The target was a tail assembly chaperone from Enterobacter.

Target sequence: MIMGTAYVWSPSSSGFYPESEKERLKEIGAWPSDGVEVTEEEYEALFQVPPGKYIDTVDGRPGWVSAPTPPNSELLAKAISDLSAVYKSDINELNTAYLAAIVNDGPTEATKQLAVRNQITARKAKYATDIQEAKSRYPV

Starting nanobody sequence, numbered sequentially along the chain: QVQLQESGGGLVQAGGSLRLSCAASGSISGFLFLTWYRQAPGKQREWVATMDRDGDTYYASSVEGRFTLSRDNAKNTVYLQMNSLKPEDTAVYYCNLNDRRGSYWGQGTQVTVSS

Predicted starting complex, target first:
Amino acid sequence: MIMGTAYVWSPSSSGFYPESEKERLKEIGAWPSDGVEVTEEEYEALFQVPPGKYIDTVDGRPGWVSAPTPPNSELLAKAISDLSAVYKSDINELNTAYLAAIVNDGPTEATKQLAVRNQITARKAKYATDIQEAKSRYPV
Amino acid sequence: QVQLQESGGGLVQAGGSLRLSCAASGSISGFLFLTWYRQAPGKQREWVATMDRDGDTYYASSVEGRFTLSRDNAKNTVYLQMNSLKPEDTAVYYCNLNDRRGSYWGQGTQVTVSS
């Protein structure tokens, strides 16, 4: 492994700047004045970012910072969106099944229609419950 | 939670052009930095270009003047326009988005430049 500086980290800009570009970046005034030296090995290790973290300045050096939890209003909106998408798909399938049960002839037609109606009713009730659970999980 | 997907790679003759896209599943207006890297078989990953939080761009000397970064915030996408391609540009190209929601990588897109 080769020791040495491969990059600098700028705490003020929250970015890496490669040493191979130092002279060019200085010429155009873009080389950071507050750069902290980073080896290639440190750089590669920093990009193995744990879940829920990102790279920013920690005690004057690049390190892993915990990402803030999104506000409950955003988490709830996402949860409702996901529930609605699955619900719409499920209801569309059940509506198709009900139409098929209506047009079928046979001795079990009424039983099939009732079964699909019950499934639709149950699915609507589950959706209402899922929405209330989401609101309880992410109070706003 | 942001997912990234690179696209636009392919096979092209030397001297040709490709435009790579790094598309995000959420807003990119608040990132700290977005960086393109490339990795050829048996070689270490190489920095190619960076867009900083102010929208300023920086390029490796090997691609300066040939590659251009741009972004479209409405589409949550950063583009890498690659002109005057050389066989040495052959690699898998990766984008990394680092912002306060997290650090994200795409799966990469293969660029192959034939002589």

All structures and effects on binding described here were computed, and none was measured in an experiment.

The first mutant carried N98D in CDR3 of the binder. In the starting design, which served as the initial reference, N98 lay against target I55 and formed a hydrogen bond with its backbone. The edit was predicted to leave the binder far less able to bind the target, and it was not kept. The mutant could not be placed reliably on the target. Aspartate has nearly the shape of asparagine, so the likely cause was chemical: it lacks the amide's hydrogen-bond donor and brings a negative charge beside a hydrophobic residue.

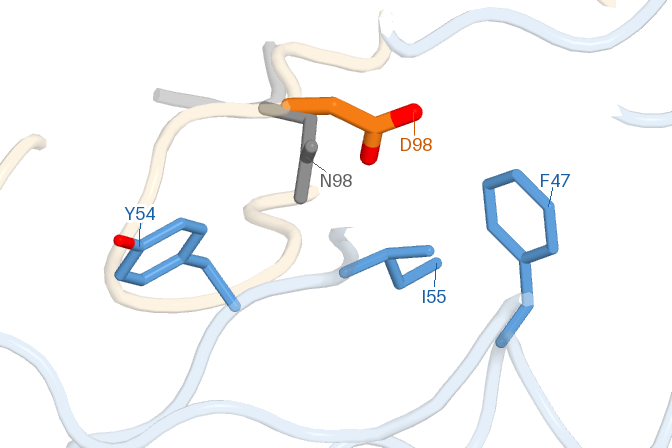
N98D laid onto the reference pose, with the old side chain in gray, the new one in orange and target F47, Y54 and I55 in blue. Throughout, dashed lines are the polar contacts of just the one model drawn; a bond that most other predictions lack is treated as absent in the text.

The edit L32S replaced a CDR1 leucine that rested against target S14 and Y54. With this edit, the binder was expected to bind the target less readily, and the reference was unchanged. The serine only grazed target S13, S14 and I55. Its short polar side chain probably could not replace the hydrophobic contact that leucine had made with the target tyrosine.

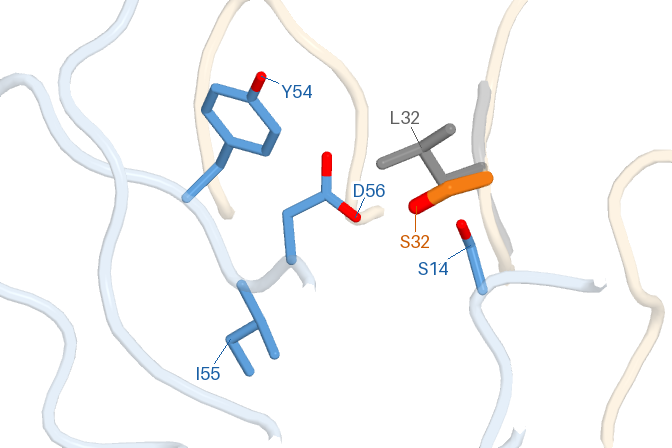
L32S with target S14, Y54, I55 and D56.

In the N98F mutant, an aromatic ring replaced the binder amide that hydrogen-bonded to the backbone of target I55. Once the binder acquired this edit, the modelled complex was much less stable, so N98 stayed. No trustworthy binding geometry emerged. The phenylalanine side chain cannot form that hydrogen bond, and it may also have been too large for a site so close to the target's main chain.

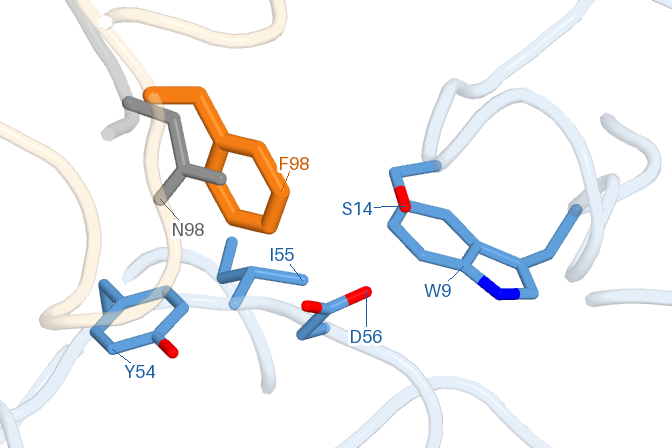
N98F laid onto the reference pose, with target W9, S14, Y54, I55 and D56.

A double mutant combined D52I in CDR2 with G102Y in CDR3. Binder D52 had only brushed target Y17, and G102 had made marginal contact with target K53, Y54 and A67. The pair was predicted to leave the binder much less able to bind, and both edits were dropped. The binder's position on the target was uncertain, and neither edit was tested alone. Tyrosine may have crowded the CDR3 loop, or removing the aspartate may have disturbed CDR2, but the original light contacts did not explain a loss of this size.

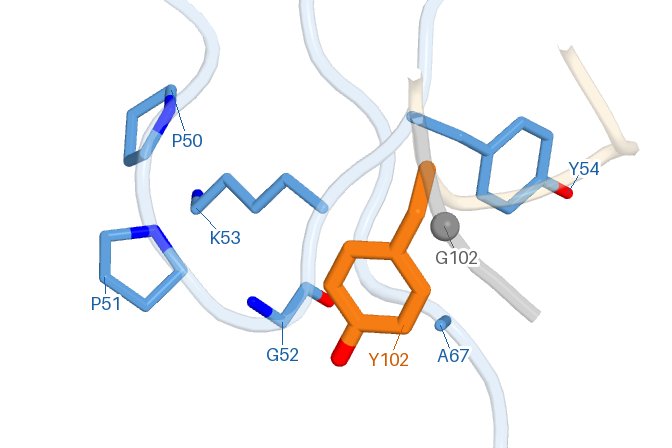
G102Y laid onto the reference pose, with target P50, P51, G52, K53, Y54 and A67.

The edit N98W put tryptophan where the binder's asparagine had touched target I55 and bonded to its backbone. So edited, the binder was computed to bind far less readily, and the starting design remained the reference. The model gave no dependable arrangement of the complex. Tryptophan has a hydrogen-bond donor, but carries it on a large rigid ring that probably could not take the place of a compact amide.

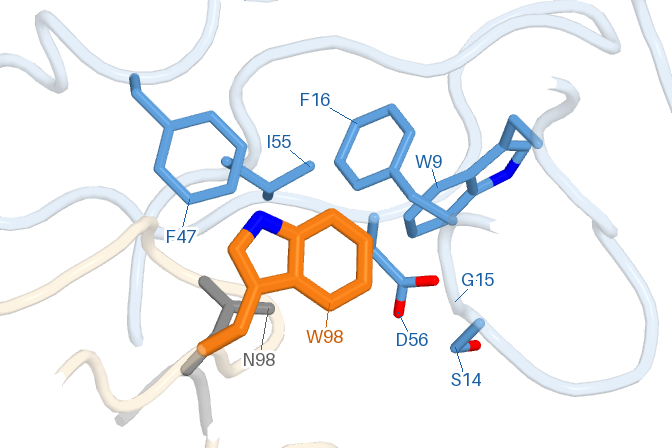
N98W laid onto the reference pose, with target W9, S14, G15, F16, F47, I55 and D56.

The adjacent CDR3 edits N98V and D99A were made together. Binder N98 held the hydrogen bond to target I55, whereas D99 scarcely reached target Y54. With both edits in place, the predicted complex was far less stable, and neither was retained. New contacts could not be assigned with confidence. Valine is close to asparagine in size but has no polar group, so the result was consistent with a need for the amide at position 98, although D99A may also have contributed.

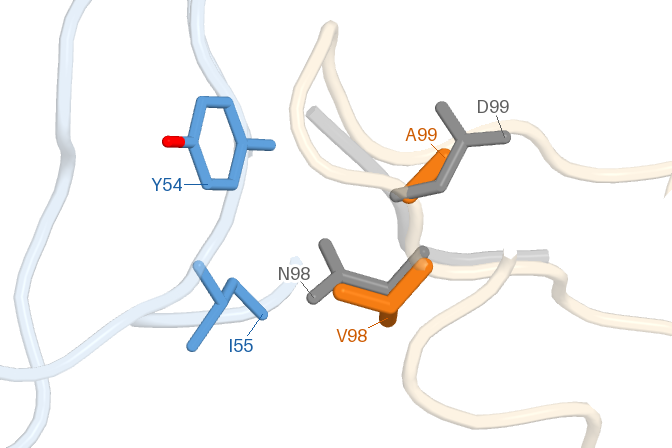
N98V and D99A laid onto the reference pose, with target Y54 and I55.

Another CDR3 mutant paired N96R with G102P. Binder N96 had leaned on target F47, and G102 had lightly touched target K53, Y54 and A67. This mutant was expected to be much less able to bind the target and was set aside. It could not be positioned with any certainty. Arginine would bring a long charged side chain toward a hydrophobic ring, and proline would restrict a backbone that glycine had left flexible. Either could have been responsible.

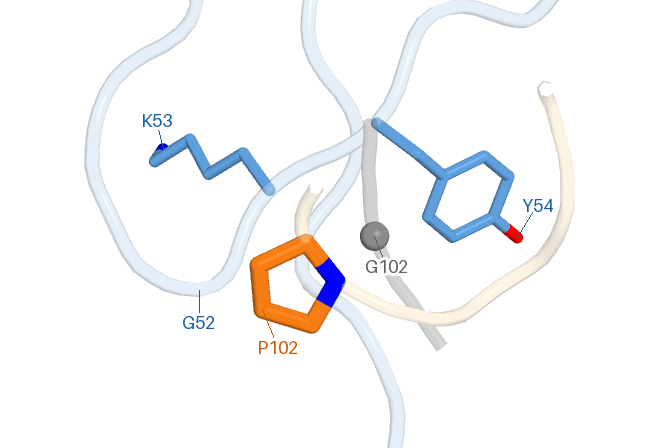
G102P laid onto the reference pose, with target G52, K53 and Y54.

The edit F33W enlarged a CDR1 aromatic residue that sat against target W9, G15, F16 and F47. Carrying it, the binder was predicted to bind the target more readily, and this mutant became the reference. W33 kept those contacts and also reached target S14 and I55, while binder R53 gained a hydrogen bond to target S14. The broader indole ring probably covered this largely aromatic, hydrophobic patch more completely than the phenyl ring had.

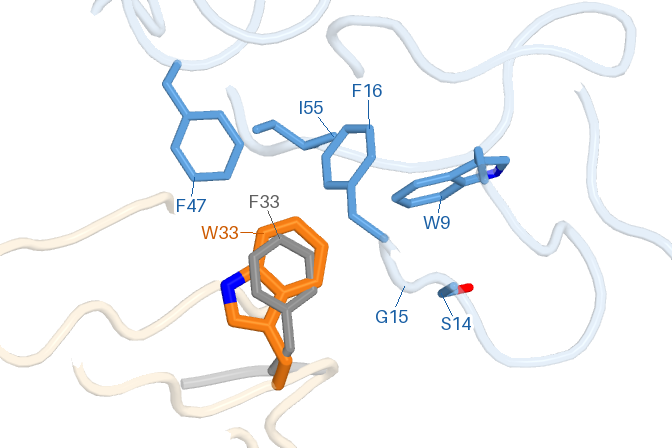
F33W with target W9, S14, G15, F16, F47 and I55.

On the W33 background, R101F replaced a CDR3 arginine that had only skimmed target A67. When the binder acquired this edit, the computed complex was less stable, so R101 was kept. F101 settled against target P70 and K78, and binder Y37 gained packing against target Y43. However, binder L32 lost its contact with target D56, and binder R53 lost its hydrogen bond to target S14. The new contacts at the periphery may have come at the cost of a poorer fit at the main site.

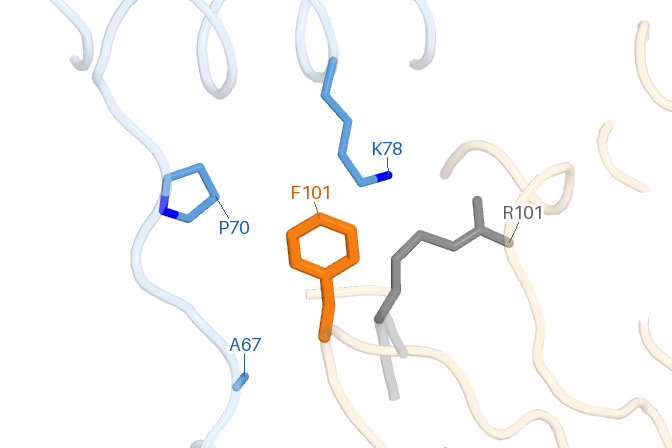
R101F with target A67, P70 and K78.

The W33L mutant had an aliphatic side chain in place of the CDR1 tryptophan that contacted target W9, S14, G15, F16, F47 and I55. The edit was predicted to leave the binder less able to bind, and W33 was retained. Leucine made only faint contact with target G15, and neighboring binder L32 no longer lay against target S14. Together with the phenylalanine comparison, this suggested that the patch favored a large, flat ring at position 33.

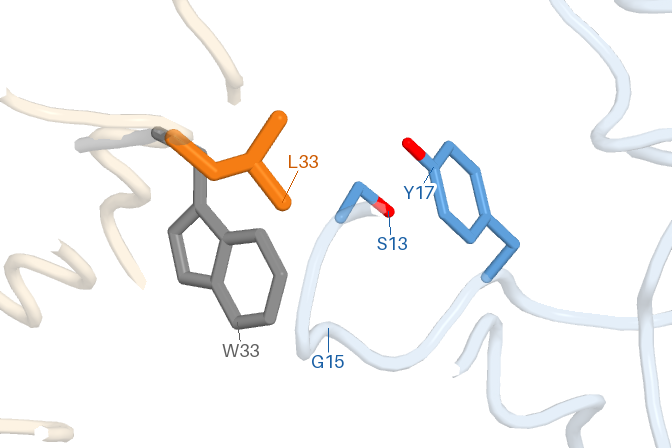
W33L, with the reference binder laid onto the mutant's pose, beside target S13, G15 and Y17.

The edits R53K in CDR2 and S103V in CDR3 were introduced together. Binder R53 had rested on target S13 and hydrogen-bonded to target S14 and the backbone of target S12, while binder S103 had touched target V49. With the pair, the binder was expected to bind more readily, and both edits joined W33 in the new reference. Binder K53 preserved the interactions with S12 and S13 but not the hydrogen bond to S14. V103 kept the contact with V49 and added target Y54 and I55. A branched nonpolar side chain plausibly suited these hydrophobic neighbors better than serine, but the gain could not be assigned to either edit alone.

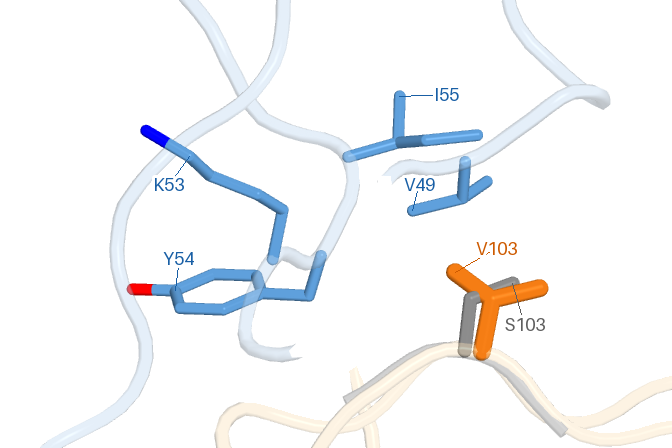
S103V with target V49, K53, Y54 and I55.

The next mutant combined W33L with the reversion K53R. In the reference, binder W33 covered the patch around target W9, F16 and F47, and binder K53 engaged target S13 and the backbone of target S12. With these edits, the modelled complex was far less stable, and both were discarded. No reliable placement was obtained. Loss of the indole was a likely contributor, since W33L alone had been unfavorable in the earlier background, but the share due to K53R was unresolved.

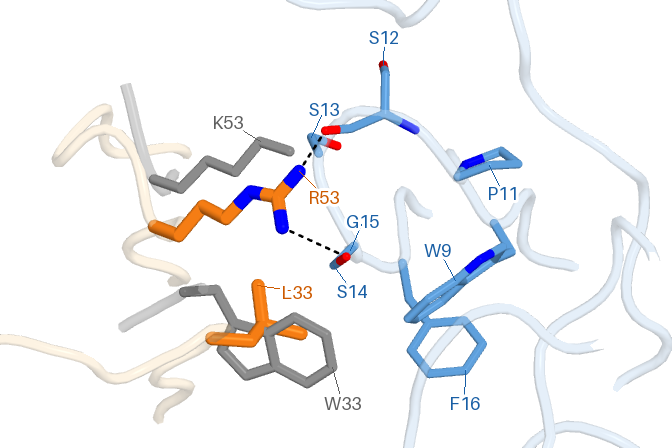
W33L and K53R with target W9, P11, S12, S13, S14, G15 and F16.

The edit L32I exchanged the CDR1 leucine, which now contacted target Y54 and D56, for its isomer. It was predicted to leave the binder about as able to bind as before, and the reference kept L32. Isoleucine maintained the contact with Y54 but not with D56, and binder K53 gained a hydrogen bond to target S14. Set beside L32S, this suggested that hydrophobic bulk against target Y54 mattered more than where the side chain branched.

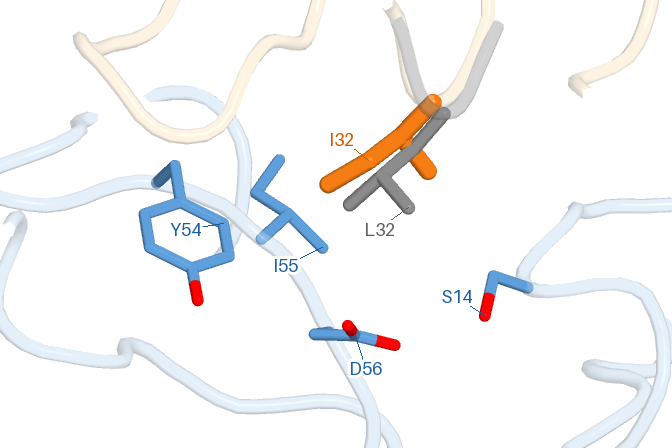
L32I with target S14, Y54, I55 and D56.

A CDR2 double mutant carried K53Q and Y58R. Binder K53 had bonded to the backbone of target S12 and touched target S13, and Y58 in this reference lay against target A30. Thus altered, the binder was computed to bind much less readily, and neither edit was carried forward. The structure of the complex was too uncertain to define new contacts. Glutamine removed a positive charge at one site, while arginine added one beside a fairly hydrophobic surface at the other, and either change may have been costly.

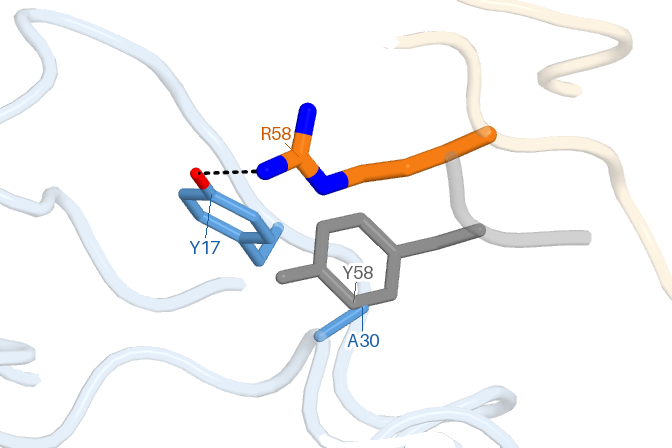
Y58R with target Y17 and A30.

The single edit Y58L replaced the same CDR2 tyrosine, next to target A30, with a smaller nonpolar residue. Once the binder acquired it, the predicted complex was more stable, and this mutant became the reference. L58 lay against target Y17 instead of A30. Leucine may have fitted more comfortably beside that aromatic residue, although the exchange of contacts did not by itself explain the gain.

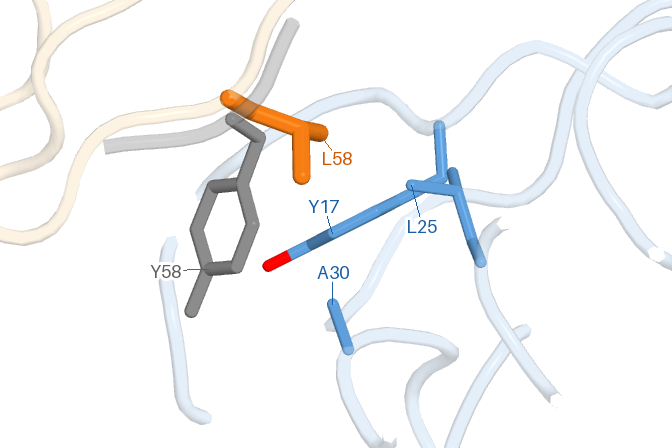
Y58L with target Y17, L25 and A30.

The best design overall carried F33W, R53K, Y58L and S103V. It was predicted to bind far better than the starting nanobody, and its interface was modelled with confidence.

Final sequence: QVQLQESGGGLVQAGGSLRLSCAASGSISGFLWLTWYRQAPGKQREWVATMDKDGDTLYASSVEGRFTLSRDNAKNTVYLQMNSLKPEDTAVYYCNLNDRRGVYWGQGTQVTVSS

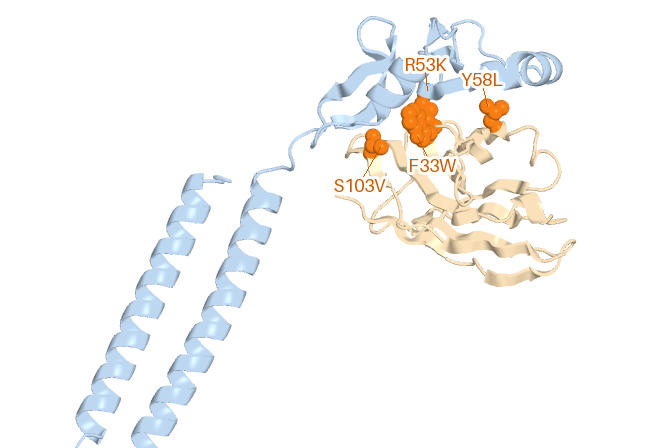
The whole final complex, with the target in pale blue, the binder in pale orange and the side chains changed by F33W, R53K, Y58L and S103V as orange spheres.

Taken together, the predictions favored a large aromatic residue at binder position 33, with tryptophan the best of those tried against target W9, F16, F47 and I55. They also favored asparagine at position 98, hydrogen-bonded to the backbone of target I55. Elsewhere, the preferred designs had moderately sized aliphatic side chains: leucine or isoleucine at 32 against target Y54, leucine at 58 against target Y17, and valine at 103 against target V49, Y54 and I55. The valine was favored as a pair with lysine at binder position 53, which bonded to the backbone of target S12.

Several binder residues that were never edited completed the modelled interface, so their importance was untested. Y37 hydrogen-bonded to target Y43, S61 to target E21, and Y59 to target R24 through a backbone interaction, while E64 formed a salt bridge with that same arginine. Binder W47, R100 and W105 lay against target P18, Y54 and F47, respectively.

The predictions disfavored an acidic or aromatic residue at binder position 98, serine at 32, leucine at 33 and phenylalanine at 101, even though the last of these made new contacts. Mutants that replaced G102, placed valine at 98 or introduced arginine at 58 or 96 also fared much worse, but each carried a second edit, so those cautions were less certain.